Designing a Minibinder for a Carrier Domain-Containing Protein

The target, a carrier domain-containing protein from unclassified Candidatus Omnitrophota: MDKRERILKVIYEGIDDYNLDLPETEHIHKALDTVLFDTIDGILDSVGFLTLSTAIEKRIAAEFCQAFALFTPDIFSREDKPLRTVGSLVGYLEGKL

The starting binder, 63 residues long: SKKEERHLEFLLGVIQGKIAVTERFLRDHPGDGEVAASKILLAFFLDIRAKIQRRLRKVRAAQ

Computed backbone of the complex, before any changes:
Amino acid sequence: MDKRERILKVIYEGIDDYNLDLPETEHIHKALDTVLFDTIDGILDSVGFLTLSTAIEKRIAAEFCQAFALFTPDIFSREDKPLRTVGSLVGYLEGKL
Amino acid sequence: SKKEERHLEFLLGVIQGKIAVTERFLRDHPGDGEVAASKILLAFFLDIRAKIQRRLRKVRAAQ
Repeated sequence: MDKRERILKVIYEGIDDYNLDLPETEHIHKALDTVLFDTIDGILDSVGFLTLSTAIEKRIAAEFCQAFALFTPDIFSREDKPLRTVGSLVGYLEGKL
Repeated sequence: SKKEERHLEFLLGVIQGKIAVTERFLRDHPGDGEVAASKILLAFFLDIRAKIQRRLRKVRAAQ
């Protein structure tokens, strides 16, 4: 399995973890254009934000055998919003892992 | 519920760790090029913590 596919798997597993205890009408969709971490277009409150990011970070650590943090100072200086969608997150992580 | 309380307590631990790391960086590297971004990140984490703490208080009061 190539690196991009491994990353996408990790993100979708994190979304599955987040969705587990939620009614289907509240589920985050698994698609490349799905908004994840965005204060304008996103649906996550602070609890959801941290729940999802923690689930993804845990899955990254397990898959790639290294600790990783999604929210770092370099992210907050970028205008391209690399964590906004599943697709942008895949691209960002591909460069970092 | 007890499940929600345990989850919020777990998240509180997570956010406290992120805050501690960021505060340590700012303390130890005051002239670093990432200081401005780190202050914004810290403010973001502090806001999340406040919201978790508020929700935790509501959950505990309802029990």

The site combines a helical stretch of the target, bearing Ser46, Val47, Phe49, Leu50 and Thr51, with a hydrophobic patch of Phe71, Pro73 and Phe76. Acidic residues border it, and the binder meets it with two helices. All structures and binding outcomes here are computed, not measured. Edits are always to the binder, and each design is compared with its parent, the best design so far.

Problem 1. What does p.Leu11Phe, in helix 1, do to binding?

Solution. Predicted affinity is much lower. Phenylalanine keeps leucine's contacts with target Val47 and Leu50 and adds Thr51, but binder His7 loses its hydrogen bond to that threonine, and binder Phe10 leaves target Thr54. The larger ring probably displaces the helix.

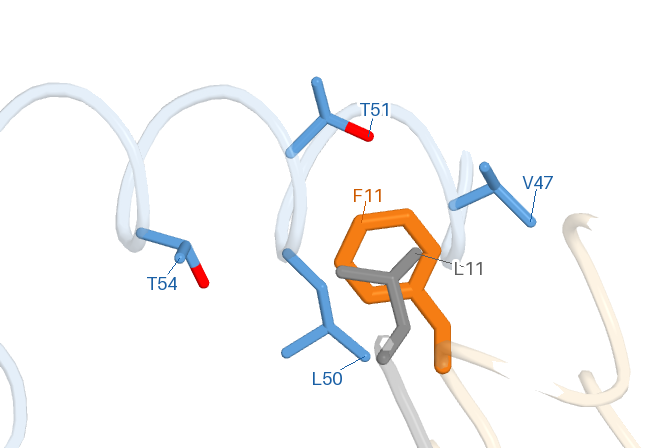
The p.Leu11Phe edit is shown with the old side chain gray, the new one orange, and target Val47, Leu50, Thr51 and Thr54 blue. Throughout, dashed lines are the polar contacts of just the one model drawn; the discussion ignores those that don't recur across predictions.

Problem 2. How does a design with p.Lys18Met in helix 1 and p.Glu34Asp and p.Lys51Leu in helix 2 fare?

Solution. It is predicted to bind far more weakly, with no reliable placement on the target. In the parent, Lys18 touches target Leu50 and forms a salt bridge with Glu57, while binder Glu34 and Lys51 meet target Pro73 and Ser46, respectively. Uncharged methionine cannot keep the bridge, which may contribute.

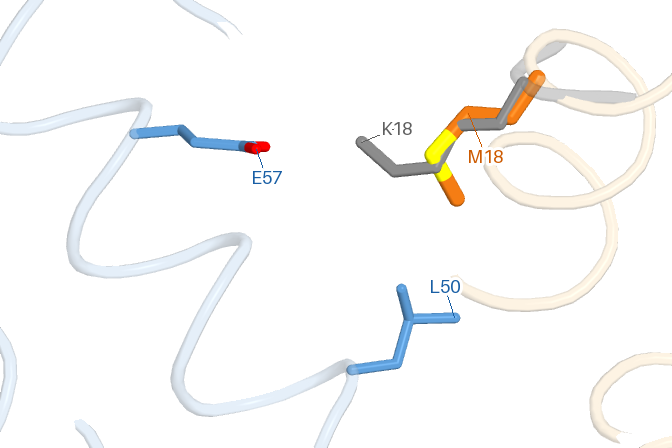
Overlaid on the parent's pose, p.Lys18Met appears with target Leu50 and Glu57.

Problem 3. What follows from p.Ile48Val in helix 2?

Solution. Predicted affinity is about the same, and the parent stays. Both branched side chains touch target Ser46, so isoleucine's extra carbon seems dispensable.

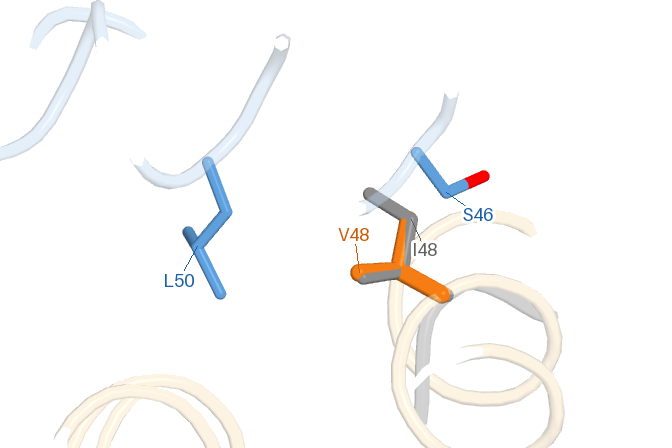
The p.Ile48Val edit is shown with target Ser46 and Leu50.

Problem 4. How does p.Arg54Ser, late in helix 2, affect binding?

Solution. The design is predicted to bind more tightly and becomes the parent. Neither residue makes lasting contact with the target, but binder Ile48 now reaches target Leu50. The benefit seems indirect, perhaps a resettling of the helix.

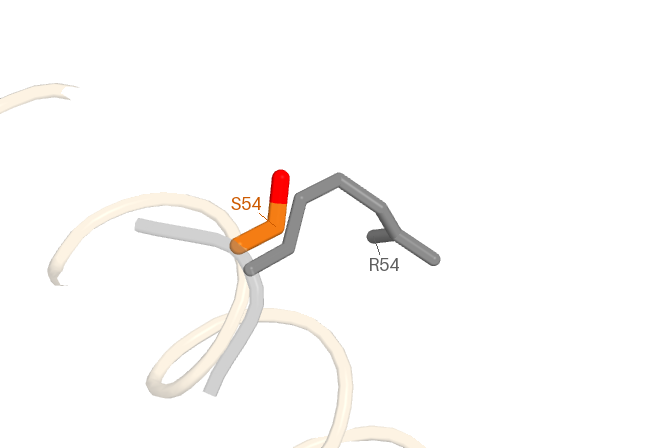
The p.Arg54Ser edit is shown with no target residue near enough to draw.

Problem 5. What happens with p.Phe44Leu and p.Phe45Leu, midway along helix 2?

Solution. Predicted affinity is lower. Position 44 keeps target Phe76 but loses Phe49 and Phe71, while position 45 still touches Phe71. Binder Lys18 gains that contact too, but binder Leu8, Ile40 and Lys51 lose their partners. Leucines probably cover this aromatic patch less fully than rings.

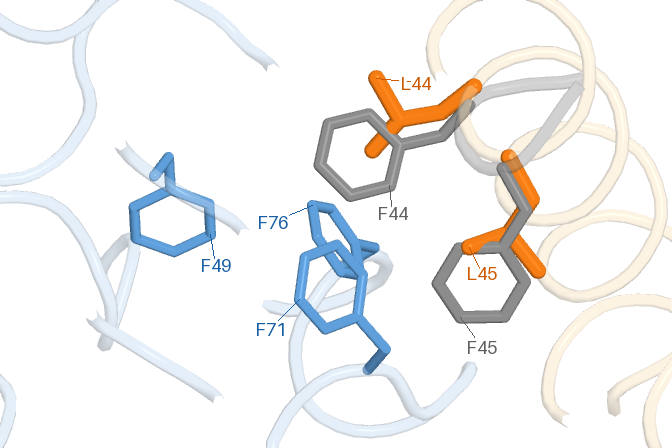
Target Phe49, Phe71 and Phe76 are drawn with p.Phe44Leu and p.Phe45Leu.

Problem 6. What is the effect of p.Lys3Gly, early in helix 1, with p.Phe44Gln and p.Ile48Gly?

Solution. Predicted affinity is far lower, and the binder's placement is uncertain. The parent's Lys3 forms a salt bridge with target Asp21, its Phe44 meets the target's phenylalanines, and its Ile48 touches target Ser46 and Leu50. Lost charge, lost hydrophobic surface and helix-loosening glycines could all contribute.

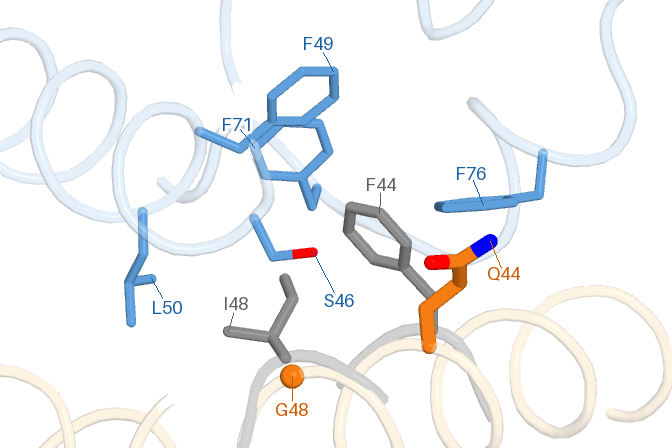
On the parent's pose, p.Phe44Gln and p.Ile48Gly appear with target Ser46, Phe49, Leu50, Phe71 and Phe76.

Problem 7. How do p.Ile15Thr in helix 1 and p.Ala37Trp and p.Phe44Ile in helix 2 fare together?

Solution. The design is predicted to bind much more weakly, and no trustworthy complex emerges. The original residues touch target Leu50, Pro73 and the phenylalanines, respectively. Threonine adds polarity, tryptophan adds bulk and isoleucine removes a ring, so any of them might spoil the fit.

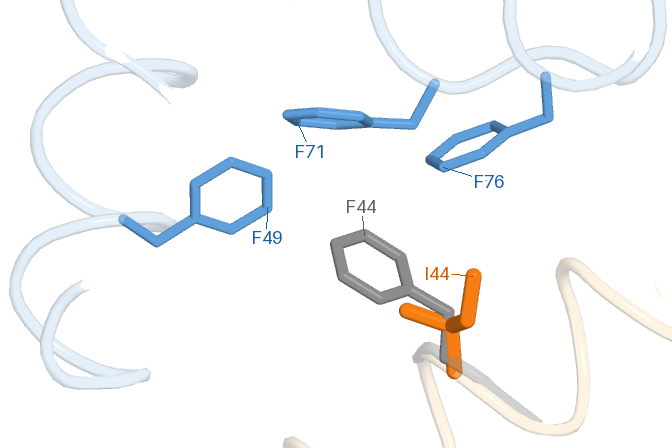
The p.Phe44Ile edit is shown with target Phe49, Phe71 and Phe76.

Problem 8. What do p.Glu34Lys and p.Ile48Asn do together?

Solution. Predicted affinity is lower. Position 34 trades target Pro73 for a salt bridge with Asp74. Binder Asn48 hydrogen-bonds to target Ser46 and touches Phe49, but both it and binder Lys18 lose target Leu50. The new polar pairings apparently fail to repay the lost hydrophobic cover.

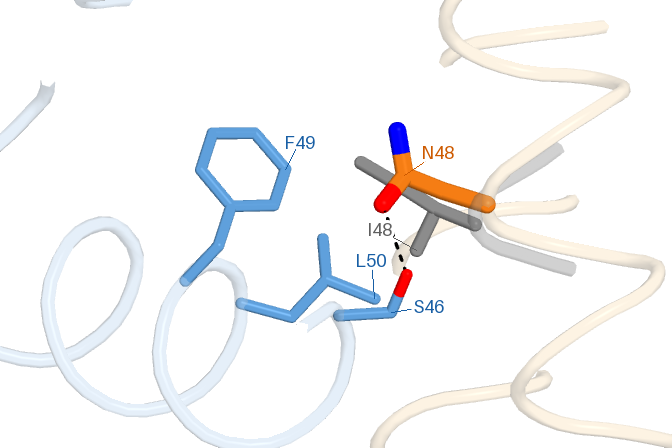
Target Ser46, Phe49 and Leu50 are drawn with p.Ile48Asn.

Problem 9. How does p.Phe44Tyr affect binding?

Solution. This design is predicted to bind more weakly. The ring keeps target Phe49 and Phe76 but loses Phe71, and binder Ile48 shifts from target Leu50 to Phe49. Accommodating the added hydroxyl may disturb this parent's packing.

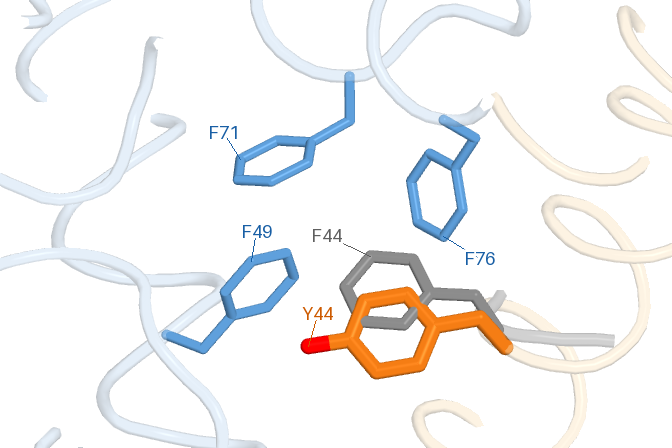
The p.Phe44Tyr edit is shown with target Phe49, Phe71 and Phe76.

Problem 10. What follows from p.His7Ala in helix 1, p.Gly33Pro in the loop and p.Ala37Asp in helix 2?

Solution. Predicted affinity is essentially unchanged, so the parent stays. Ala7 gives up the hydrogen bond to target Thr51, and position 33 still has no steady partner. Binder Asp37 keeps target Pro73, adds Asp74 and hydrogen-bonds to Ser77. With other contacts also coming and going, gains and losses may cancel.

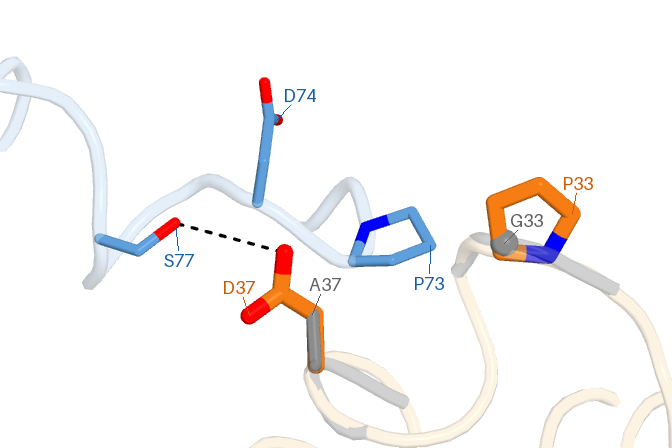
Target Pro73, Asp74 and Ser77 are drawn with p.Ala37Asp and p.Gly33Pro.

Problem 11. What happens when p.Ala37Asp is paired with p.Ile48Val?

Solution. Predicted affinity is higher, and both edits carry forward. Asp37 again adds target Asp74 and the Ser77 hydrogen bond, while binder Val48 keeps target Leu50 but leaves Ser46. Binder Phe44 gains target Phe37 and Ser46, and binder Ile52 gains target Val47, although binder Leu8, Ile40 and Leu41 shed contacts. The carboxylate's pairing with a hydroxyl plausibly helps, but neither edit is isolated in this parent.

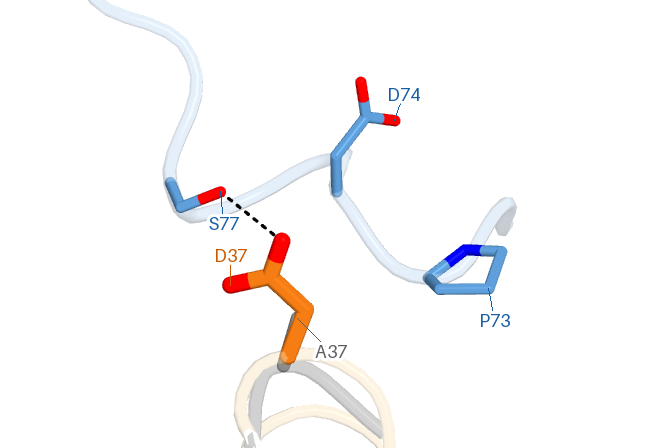
The p.Ala37Asp edit is shown with target Pro73, Asp74 and Ser77.

Problem 12. How does a design with p.Leu11Arg, p.Glu34Lys and p.Leu41Val, spanning both helices, fare?

Solution. It is predicted to bind far more weakly and cannot be placed with confidence. In the parent, Leu11 covers target Leu50, Glu34 touches target Pro73, and Leu41 lies against target Phe71 and Phe76. A charge at 11 and a shorter side chain at 41 likely suit these nonpolar surfaces poorly, though the edits' effects cannot be separated.

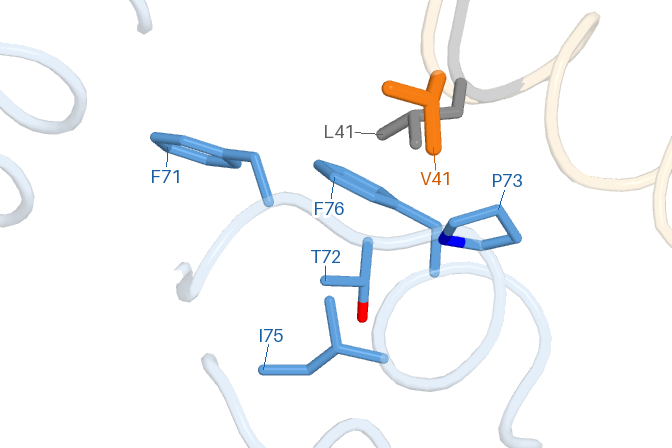
Target Phe71, Thr72, Pro73, Ile75 and Phe76 are drawn with p.Leu41Val.

Problem 13. What is the effect of p.Lys18Met with the helix 2 edits p.Ser38Gly and p.Phe44Met?

Solution. Predicted affinity is much lower, with no dependable model of the complex. The parent's Ser38 only grazes target Pro73, but glycine may destabilize the helix. Losing the salt bridge to target Glu57, or the ring beside target Phe37, Phe71 and Phe76, could also matter.

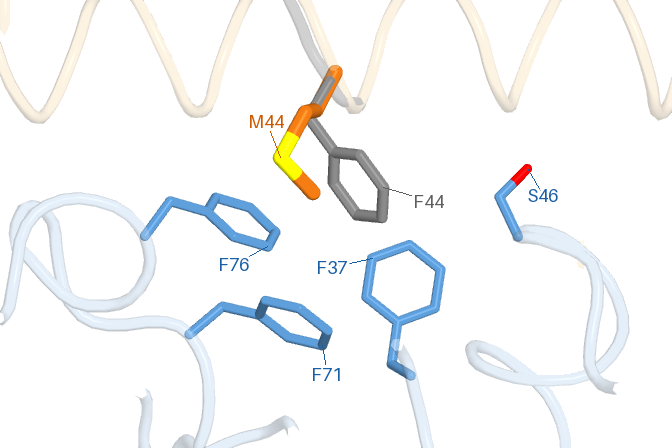
Overlaid on the parent's pose, p.Phe44Met appears with target Phe37, Ser46, Phe71 and Phe76.

Problem 14. What does p.Gly33Ser, in the loop, do to binding?

Solution. Predicted affinity stays roughly level, and the edit is not kept. Neither glycine nor serine steadily engages the target, which fits a tolerant position.

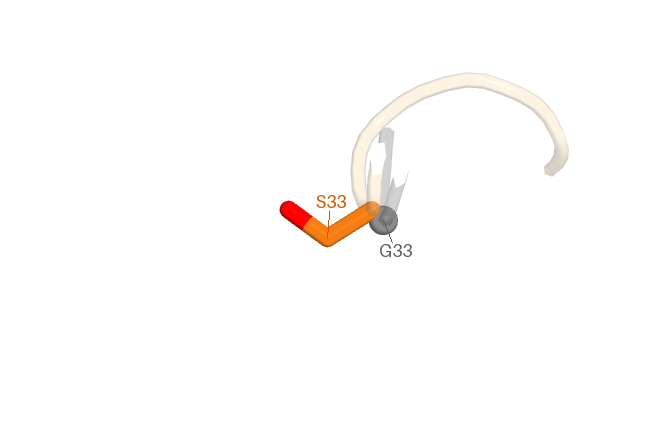
The p.Gly33Ser edit is shown with no target residue within drawing range.

Problem 15. How do p.Leu11Phe and p.Phe45Gln fare together?

Solution. The design is predicted to bind much more weakly, and its docking is unresolved. The parent's Leu11 meets target Leu50, and its Phe45 meets target Phe71. Design 1 makes the bulkier Phe11 a suspect, and polar glutamine beside a hydrophobic ring may add to the cost.

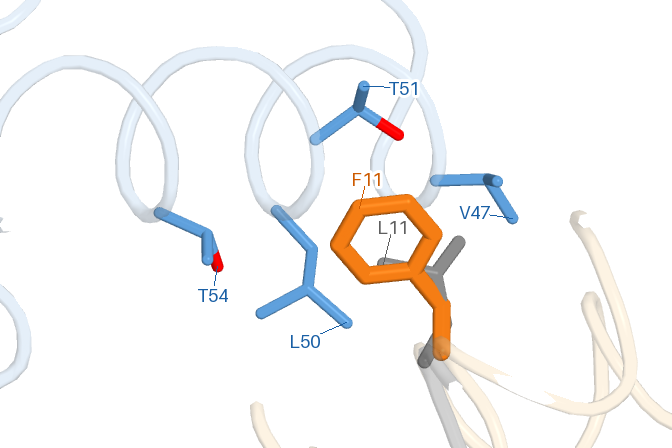
Target Val47, Leu50, Thr51 and Thr54 are drawn with p.Leu11Phe.

Problem 16. What follows from p.Gln16Asn in helix 1, with p.Glu34Asp and p.Phe44Tyr?

Solution. The design is predicted to bind more tightly, and all three edits are kept. Position 16 still lacks a steady partner, the shorter Asp34 retains target Pro73, and binder Tyr44 retains target Phe37, Ser46, Phe71 and Phe76. These unchanged contacts do not explain the gain. Unlike in design 9, tyrosine keeps Phe71, perhaps because its surroundings now differ.

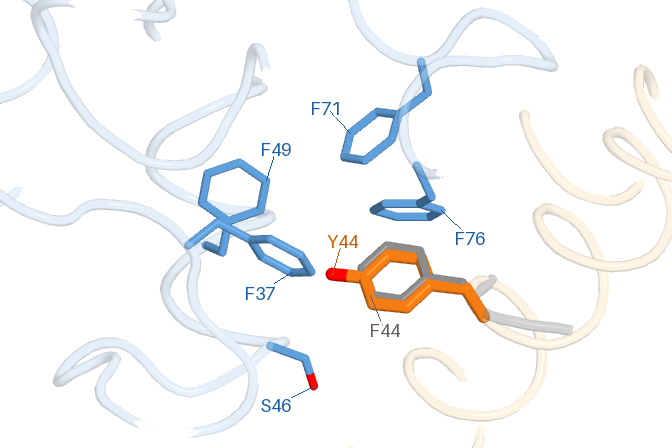
The p.Phe44Tyr edit is shown with target Phe37, Ser46, Phe49, Phe71 and Phe76.

Design 16 is the best overall, with a confidently modelled interface and far higher predicted affinity than the start. It carries p.Gln16Asn, p.Glu34Asp, p.Ala37Asp, p.Phe44Tyr, p.Ile48Val and p.Arg54Ser.

Its sequence: SKKEERHLEFLLGVINGKIAVTERFLRDHPGDGDVADSKILLAYFLDVRAKIQSRLRKVRAAQ

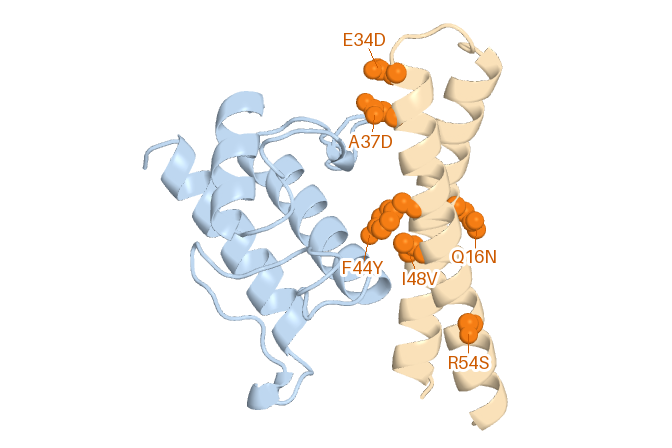
The final complex shows the target in pale blue, the binder in pale orange, and side chains differing from the start as orange spheres.

The predictions favor a hydrophobic center. Aliphatic side chains at binder positions 11, 15 and 48 cover target Leu50, while binder Leu41 and aromatic rings at 44 and 45 meet the patch around target Phe71 and Phe76. Whether tyrosine suits position 44 appears to depend on the other residues present.

Around that center, the favored design has polar partners: hydrogen bonds from binder His7 and Asp37 to target Thr51 and Ser77, and salt bridges from binder Lys18 and Arg55 to target Glu57 and Asp45, respectively. The predictions disfavor a bulky ring at 11. Less certainly, because the edits come in groups, they also argue against removing the ring at 44 or the charge at 18, putting strongly polar side chains in the center, and adding glycine to the helices.